Amino acid replacements in a nanobody directed at a 4Fe-4S dicluster protein

The target was a 4Fe-4S dicluster domain-containing protein from Coriobacteriia.

Target sequence: MDFIQLQVNYLDWESPVVQSRRNMEVARKHGKPVVIMEPARGGRLADLPAAVAAPLLEARPDLCQASWAYRFCYNQPGVLTVLSGMSTSDQVRQNVAEWREHGDAFSPKEQKALDAACKVLASVPTVPCTNCRYCVKDCPQQIAIPEIMNLLNLEVQTENTEFAKQHYSWQAAPGRASDCIQCGACEAMCPQSIDIIEQLEKAAEHFE

Starting nanobody, numbered sequentially rather than by an antibody scheme: EVQLVESGGGLVQAGGSLRLSCVASGITISGRRMAWYRQPPGNERDWVATITADKIYYADSVKGRFTVSRDNAKNTLYLQMNSLEPEDTATYYCWDSKERIWGQGTLVTVSS

Folding the sequences together gives this model.
Amino acid sequence: MDFIQLQVNYLDWESPVVQSRRNMEVARKHGKPVVIMEPARGGRLADLPAAVAAPLLEARPDLCQASWAYRFCYNQPGVLTVLSGMSTSDQVRQNVAEWREHGDAFSPKEQKALDAACKVLASVPTVPCTNCRYCVKDCPQQIAIPEIMNLLNLEVQTENTEFAKQHYSWQAAPGRASDCIQCGACEAMCPQSIDIIEQLEKAAEHFE
Amino acid sequence: EVQLVESGGGLVQAGGSLRLSCVASGITISGRRMAWYRQPPGNERDWVATITADKIYYADSVKGRFTVSRDNAKNTLYLQMNSLEPEDTATYYCWDSKERIWGQGTLVTVSS
Repeated sequence: MDFIQLQVNYLDWESPVVQSRRNMEVARKHGKPVVIMEPARGGRLADLPAAVAAPLLEARPDLCQASWAYRFCYNQPGVLTVLSGMSTSDQVRQNVAEWREHGDAFSPKEQKALDAACKVLASVPTVPCTNCRYCVKDCPQQIAIPEIMNLLNLEVQTENTEFAKQHYSWQAAPGRASDCIQCGACEAMCPQSIDIIEQLEKAAEHFE
Repeated sequence: EVQLVESGGGLVQAGGSLRLSCVASGITISGRRMAWYRQPPGNERDWVATITADKIYYADSVKGRFTVSRDNAKNTLYLQMNSLEPEDTATYYCWDSKERIWGQGTLVTVSS
């Protein structure tokens, strides 16, 4: 049987980079069953900022945050299975087995709570990088500017500097954010008018 | 209205010198991050040099031959180009970081 592996979770659902919702829609239109990756985004959806978690806790004070991430995935149509991370508690593991077998649809109150949490996530200011890469051509330090802009956005959206810092350490690009000589070559070429030098200073401070 | 107007381009033999000027209006250039770029015929625009409040940076291809300076009293940015080579042939542009504006450019042609 043909299947597609997709990164799907409620954090990435409307992400302009991951596009979980659009990719699920395309898979469904073509009749392709889906194996979901990153249901809790490396465990980050088990450790949400208080403002994001508040509507979830109000709706279901008996559920841990990770339960919402796995329930979201198992409620999507056409899902064969969900590849899980290792940070799942025994209670969640038991509930996941039940959800896989029997389903556990969100009530209207629960869906409203998840929508509220996602609205808080979406309200976080981000760097408007479109990954066009015009900035990379003339960078004398060969800094991977679009990748770093995406990591700054990830940090803000998850409120998790250590997760973004780990991904930063995995980059293979020759230049690091701290190697920036502030020449401005990148900013002149950026169609989105991003203050790239300022953002690289922030990335060096946060991730190095 | 903010404007940058470049001048001083022309035809020069290899090994020669030119000084380009960028006169600014509508802004005060003192302490601002400003830059010189160049666009060789048929090619993309390349970074040449940047001046900030306290430092000047040069592309490797021009280091040691080109010097950026500014005259705050005349509100003018300069590019002194020495030991010119045919590869320096380009239209040279002044750019202001804060307003994100370009001048119209001045053509430099270096003959062999």

All structures and binding outcomes described here were computed, and none was measured in an experiment.

Mutant 1. The CDR1 replacement p.Arg33Leu was predicted to bind more weakly than the starting design. The nanobody's Arg33 had rested against target Ile197, whereas the mutant could not be placed reliably on the target. Leucine might seem a natural partner for isoleucine, but it lacks the reach and hydrogen-bond donors of arginine, either of which may have mattered. Arg33 was kept.

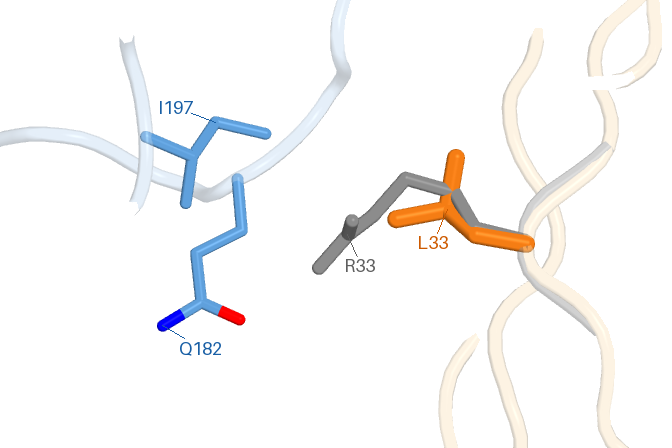
Position 33 in p.Arg33Leu, overlaid on the earlier design's pose near target Gln182 and Ile197, with the old side chain gray, the new one orange and target residues blue. In every panel, a dashed line is a polar contact in that particular model; the text counts only contacts that most of the models share.

Mutant 2. With p.Arg100Phe, in CDR3, predicted binding was weaker. Arg100 had formed a salt bridge with target Asp195, hydrogen-bonded to the backbone of Glu187 and Ile194, and lain against Ser193. A phenyl ring can supply neither the charge nor the hydrogen bonds, which probably explains why no dependable binding arrangement emerged. The starting design was retained.

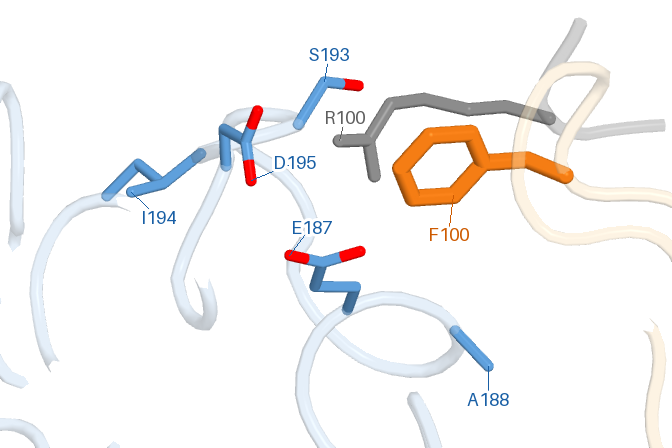
The p.Arg100Phe replacement beside target Glu187, Ser193, Ile194 and Asp195.

Mutant 3. Also in CDR3, p.Ser97Pro was predicted to be deleterious. Ser97 had only grazed target Glu187, so little direct contact was at stake, yet the mutant's position on the target was uncertain. Proline restricts the backbone and removes its amide hydrogen, and may have disturbed the loop that carries Arg100. It was not adopted.

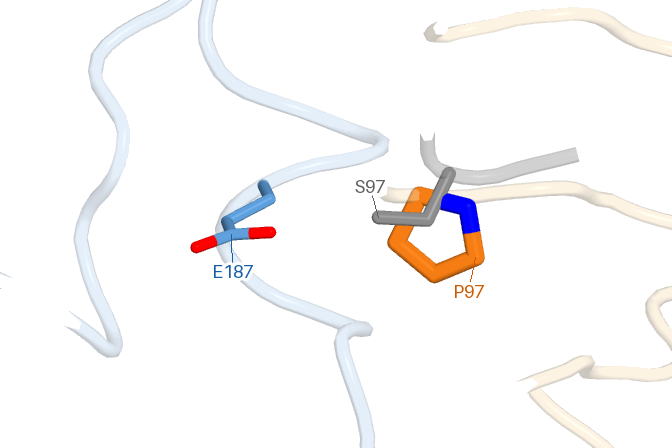
The p.Ser97Pro replacement beside target Glu187.

Mutant 4. The CDR2 replacement p.Tyr57Ile was predicted to bind more tightly and became the best design so far. Tyr57 had lain against target Ile181, while isoleucine reached both Ile181 and Cys183, suggesting that a fully nonpolar side chain suited this patch. Elsewhere, nanobody Lys55 gained a hydrogen bond to the backbone of target Ile181, and nanobody Glu44 lost its salt bridge with target Lys137.

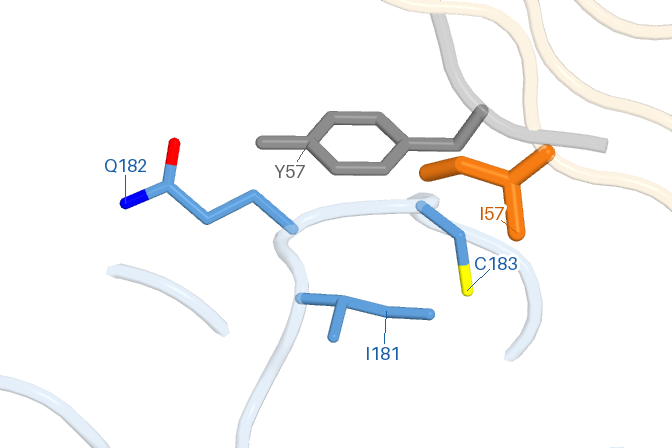
The p.Tyr57Ile replacement beside target Ile181, Gln182 and Cys183.

Mutant 5. Made on the Ile57 design, p.Arg33Gly was expected to be a much weaker binder. In that background, Arg33 donated a hydrogen bond to the backbone of target Gln182. Glycine has no side chain with which to bridge the gap, a likely reason why the complex could no longer be modelled with confidence. Arg33 stayed.

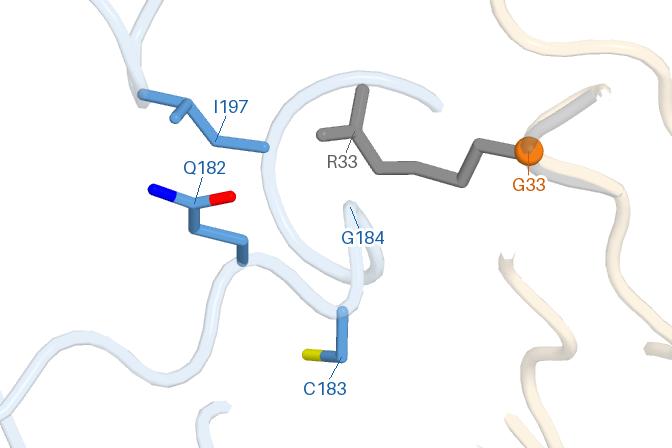
The p.Arg33Gly mutant overlaid on the earlier design's pose, with target Gln182, Cys183, Gly184 and Ile197.

Mutant 6. Predicted binding was much weaker with p.Thr52Gly, in CDR2, and the replacement was discarded. Thr52 had made only marginal contact with target Gln182, too little to explain why the mutant lacked a well-defined docking position. One possibility is that the branched threonine helped hold CDR2 in shape, whereas glycine left it too flexible.

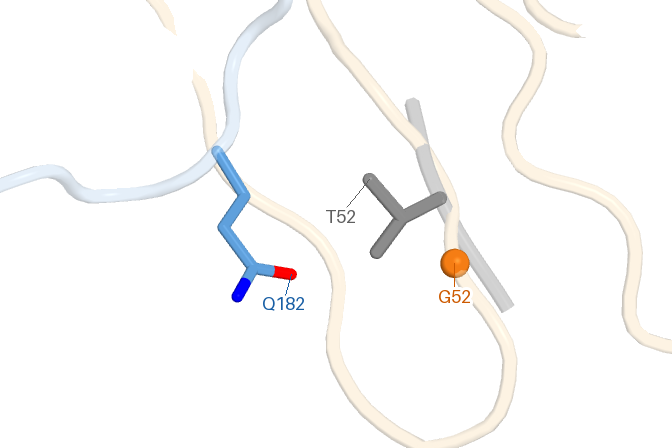
The p.Thr52Gly replacement beside target Gln182.

Mutant 7. The replacement p.Ile57Trp was predicted to bind more weakly than the best design so far. Tryptophan still met target Ile181 but lost the contact with Cys183, and nanobody Lys55 no longer hydrogen-bonded to the Ile181 backbone. The indole may have been too bulky to settle against this patch. Ile57 was retained.

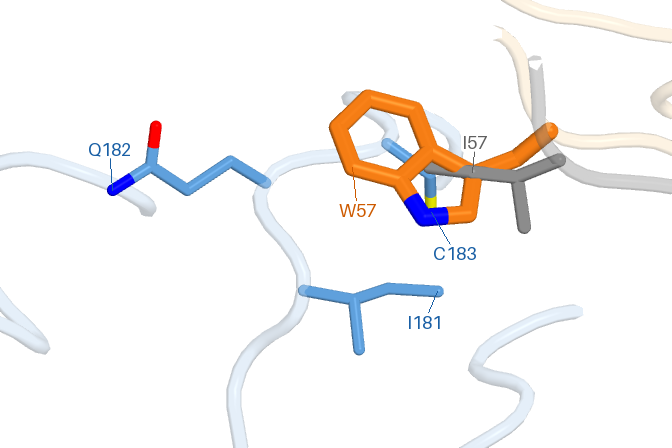
The p.Ile57Trp replacement beside target Ile181, Gln182 and Cys183.

Mutant 8. The combination p.Ile56Leu + p.Ser97Lys was expected to be a stronger binder, and both replacements were carried forward. Position 56, in CDR2, had no persistent target contact before or after. In CDR3, where serine had merely brushed target Glu187, Lys97 lay along that residue and formed salt bridges with it and with Asp195. Nanobody Lys55 traded its hydrogen bond to the target's Ile181 backbone for one to Gln182, and nanobody Trp47 lost contact with target Pro140. The nanobody's Arg100 gained a hydrogen bond to the target's Ser193 backbone but gave up a salt bridge with Glu187. A positive charge between acidic residues is a plausible source of the gain, although neither replacement was tested alone.

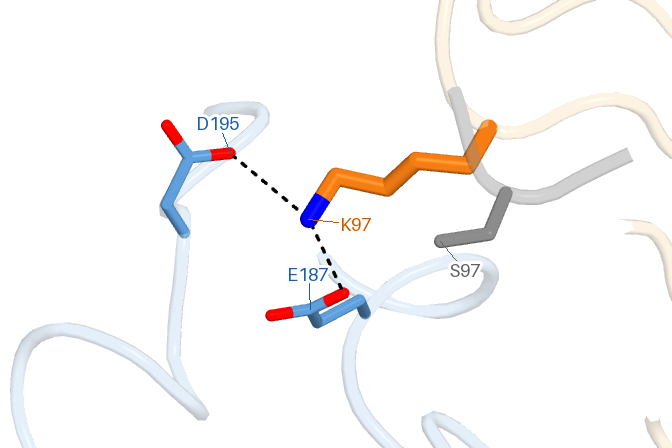
The p.Ser97Lys replacement beside target Glu187 and Asp195.

Mutant 9. Introduced into this new best design, p.Arg33Lys was predicted to be strongly deleterious. Arginine's hydrogen bond to the backbone of target Gln182 gave way to a lysine salt bridge with Glu187. Nanobody Glu44 regained its salt bridge with target Lys137, while nanobody Trp47 lost a backbone hydrogen bond to target Asp138. Since the charge was preserved, position 33 appeared to depend on the reach and geometry of the guanidinium group, and arginine was kept.

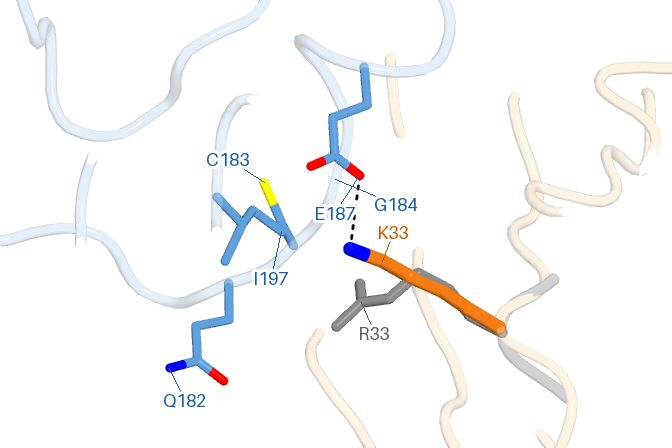
The p.Arg33Lys replacement beside target Gln182, Cys183, Gly184, Glu187 and Ile197.

Mutant 10. The CDR2 replacement p.Thr50Met was predicted to bind far more weakly and was dropped. Thr50 had sat against target Cys183 and hydrogen-bonded to its backbone. Methionine lacks the hydroxyl and is longer, so it may have both removed that bond and crowded a close approach. No reliable complex was obtained to distinguish these effects.

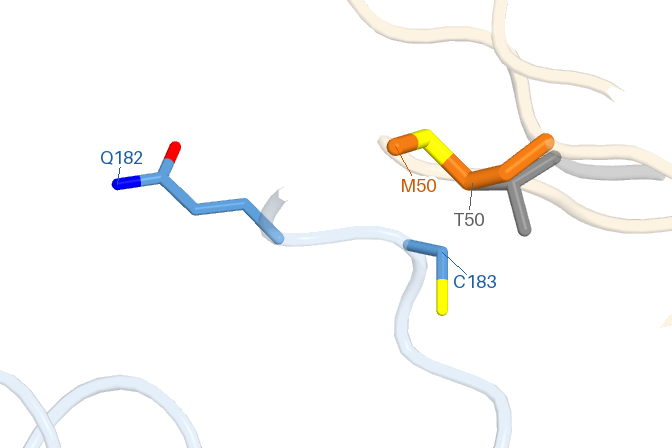
The p.Thr50Met replacement beside target Gln182 and Cys183.

Mutant 11. With p.Arg100Asp, predicted binding was far weaker. Arg100 had paired with target Asp195, touched Ser193 and hydrogen-bonded to the backbone of Glu187 and Ser193. The mutant had no convincing placement, presumably because a short carboxylate could not donate those bonds and would be repelled by the acidic surface. As with phenylalanine, the result pointed to a need for a long, positively charged donor, and Arg100 remained.

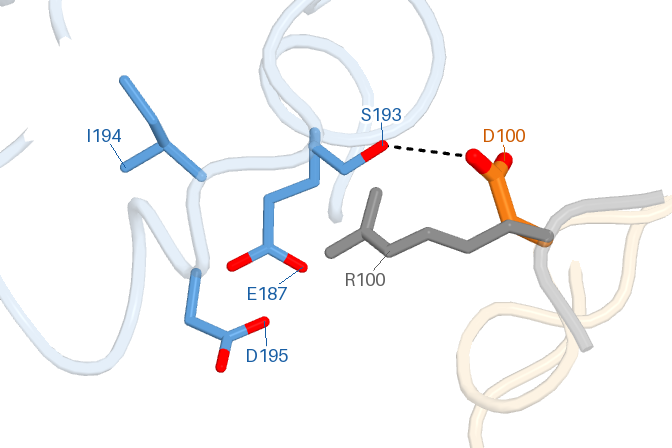
The p.Arg100Asp replacement beside target Glu187, Ser193, Ile194 and Asp195.

Mutant 12. The replacement p.Ile57Lys was expected to give a much weaker binder. Isoleucine had covered target Ile181 and Cys183, but with lysine the binding mode was unresolved. Bringing a charged amino group against these nonpolar side chains would probably cost it water of hydration without offering a partner in return. The best design so far was unchanged.

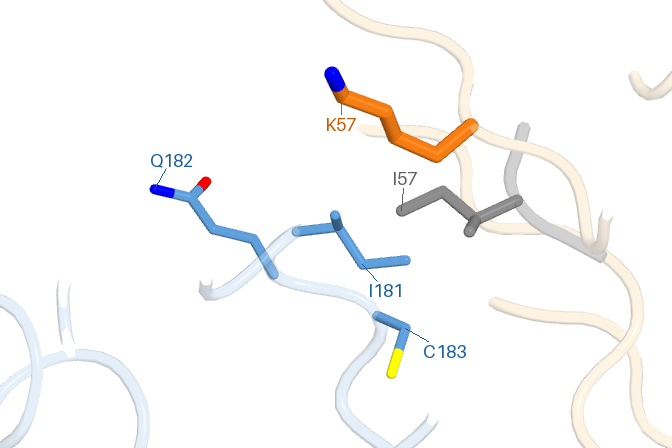
The p.Ile57Lys replacement beside target Ile181, Gln182 and Cys183.

Mutant 13. Together, p.Arg33Asn + p.Lys97Ile were predicted to be strongly deleterious, and neither was kept. Arg33 had hydrogen-bonded to the backbone of target Gln182, and Lys97 had formed salt bridges with Glu187 and Asp195. Asparagine may have been too short for the first role, and isoleucine had no charge for the second. The mutant could not be docked with confidence, and the loss could not be apportioned between the replacements.

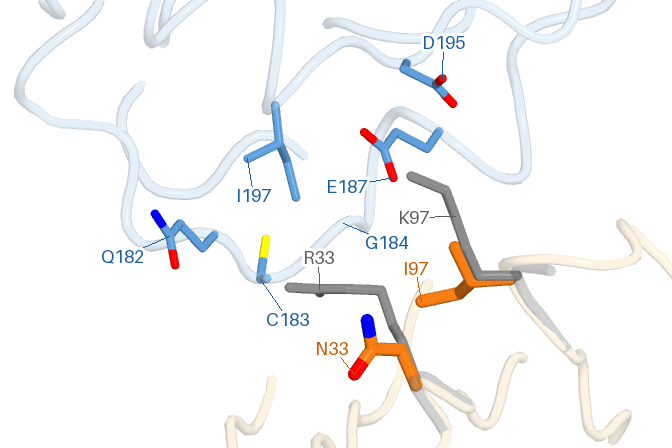
The p.Arg33Asn + p.Lys97Ile mutant overlaid on the earlier design's pose, with target Gln182, Cys183, Glu187, Asp195 and Ile197.

Mutant 14. Predicted binding was much weaker with p.Ile57Val, which was set aside. Valine touched target Ile181 and Cys183 just as isoleucine had, so the identity of the contacts did not explain the result. Being a carbon shorter, it may have buried less nonpolar surface or fitted more loosely.

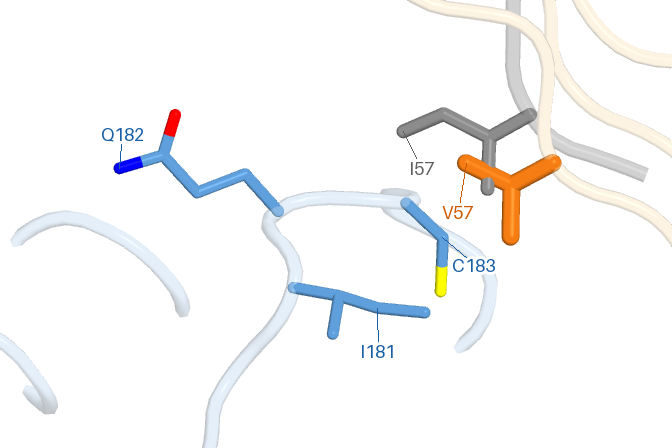
The p.Ile57Val replacement beside target Ile181, Gln182 and Cys183.

Mutant 15. The replacement p.Ile57Glu was predicted to bind far more weakly. Glutamate also kept the contacts with target Ile181 and Cys183, while nanobody Lys55 switched its hydrogen bond from target Gln182 back to the Ile181 backbone. The likely cost was a carboxylate held against a largely nonpolar surface. Taken with the lysine result, this suggested that the site tolerated neither charge, and Ile57 stayed.

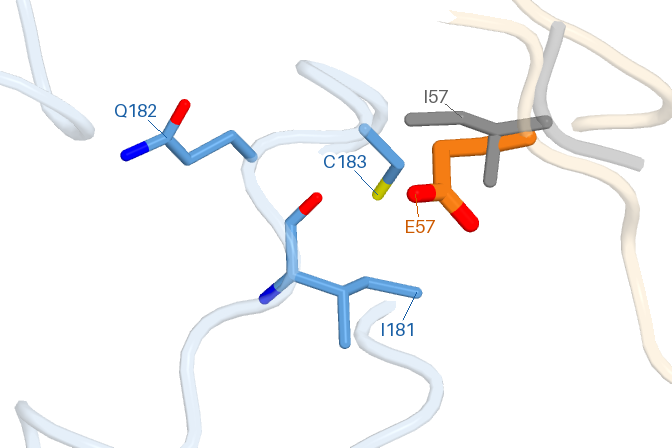
The p.Ile57Glu replacement beside target Ile181, Gln182 and Cys183.

Mutant 16. With p.Ile57Phe, predicted binding was stronger, and this mutant became the best design so far. The ring preserved the contacts with target Ile181 and Cys183 and extended them to Gln182, although nanobody Lys55 lost its hydrogen bond to that glutamine. Phenylalanine apparently offered more nonpolar surface than isoleucine or valine without the bulk of tryptophan. The original tyrosine may have been hindered by its hydroxyl, but the two rings were never compared in the same background.

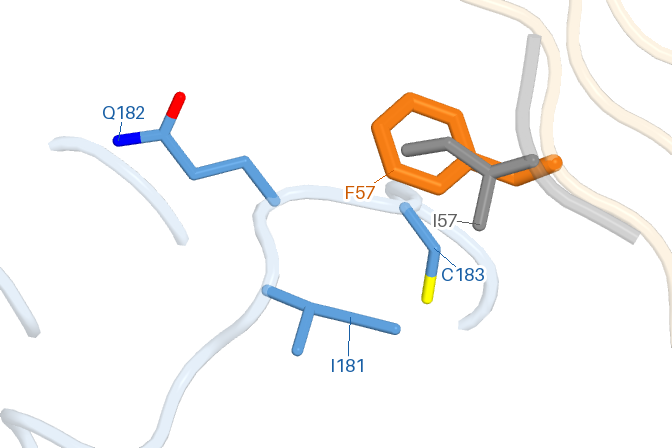
The p.Ile57Phe replacement beside target Ile181, Gln182 and Cys183.

Mutant 17. Made on the Phe57 design, the CDR3 replacement p.Trp95His was expected to be a far weaker binder. Trp95 had leaned against Glu187 and Ala188 in a helix of the target, whereas the histidine mutant found no well-supported position. The smaller, more polar imidazole probably could not cover the same surface. Trp95 was retained.

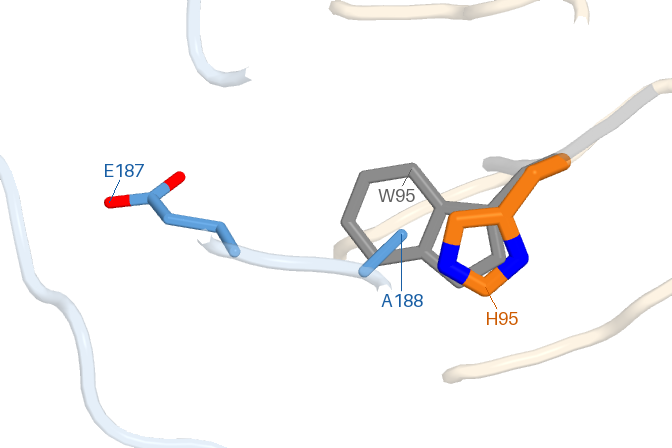
The p.Trp95His replacement beside target Glu187 and Ala188.

Mutant 18. The replacement p.Lys97His was predicted to bind much more weakly and was not adopted. Histidine still touched target Glu187 and hydrogen-bonded to it, but lysine's salt bridges with Glu187 and Asp195 were gone. Because histidine is shorter and mostly uncharged at neutral pH, this single replacement supported the inference that a long, positively charged side chain suited position 97.

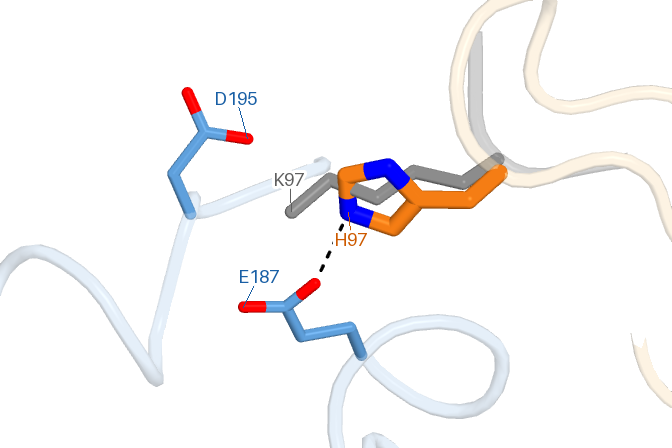
The p.Lys97His replacement beside target Glu187 and Asp195.

The best design overall was mutant 16, which differed from the start by p.Ile56Leu + p.Tyr57Phe + p.Ser97Lys. Its interface was modelled with confidence, and it was predicted to bind far more tightly than the starting nanobody.

Final sequence: EVQLVESGGGLVQAGGSLRLSCVASGITISGRRMAWYRQPPGNERDWVATITADKLFYADSVKGRFTVSRDNAKNTLYLQMNSLEPEDTATYYCWDKKERIWGQGTLVTVSS

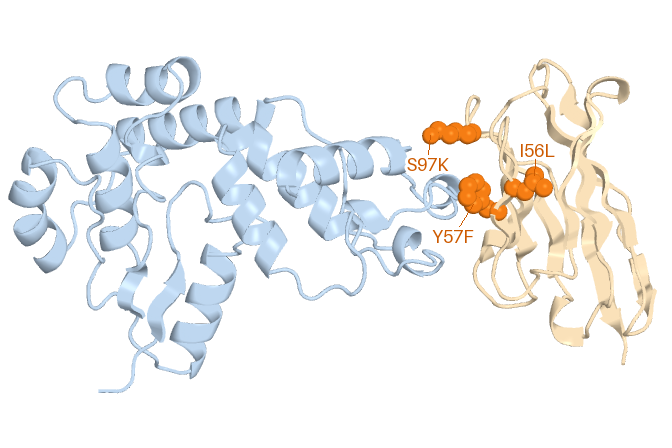
The whole final complex, with the target pale blue, the nanobody pale orange and the side chains that differ from the start as orange spheres.

Against the target loop from Ile181 to Cys183, the predictions favored a sizeable nonpolar side chain at nanobody position 57, with phenylalanine ahead of isoleucine. They also favored suitably placed hydrogen-bond donors for the loop's backbone: Arg33, which reached Gln182 and Cys183 in the final model, and the small Thr50, at Cys183. At the acidic patch of target Glu187 and Asp195, they favored long, positively charged side chains, Lys97 and Arg100, with the large aromatic Trp95 covering Glu187 and Ala188 alongside.

The nanobody's framework completed the modelled interface. Tyr37, Trp47 and Trp102 between them covered target Asp138, Cys183, Ala185, Ala188 and Met189, while Arg45 and Asp46 engaged target Lys137. These positions were never varied, so their preferences remained unknown, as did the separate contribution of Leu56.

The predictions argued against charge, or a side chain as small as valine or as large as tryptophan, at position 57, and against exchanging Arg33 even for lysine. They also disfavored removing the positive charge at 97 or 100, histidine at 95, methionine at 50, and glycine at 52 or proline at 97, where loop shape may have been at stake. Overall, they favored a binder that fitted nonpolar surface closely, donated hydrogen bonds to the exposed target backbone and directed positive charge at Glu187 and Asp195.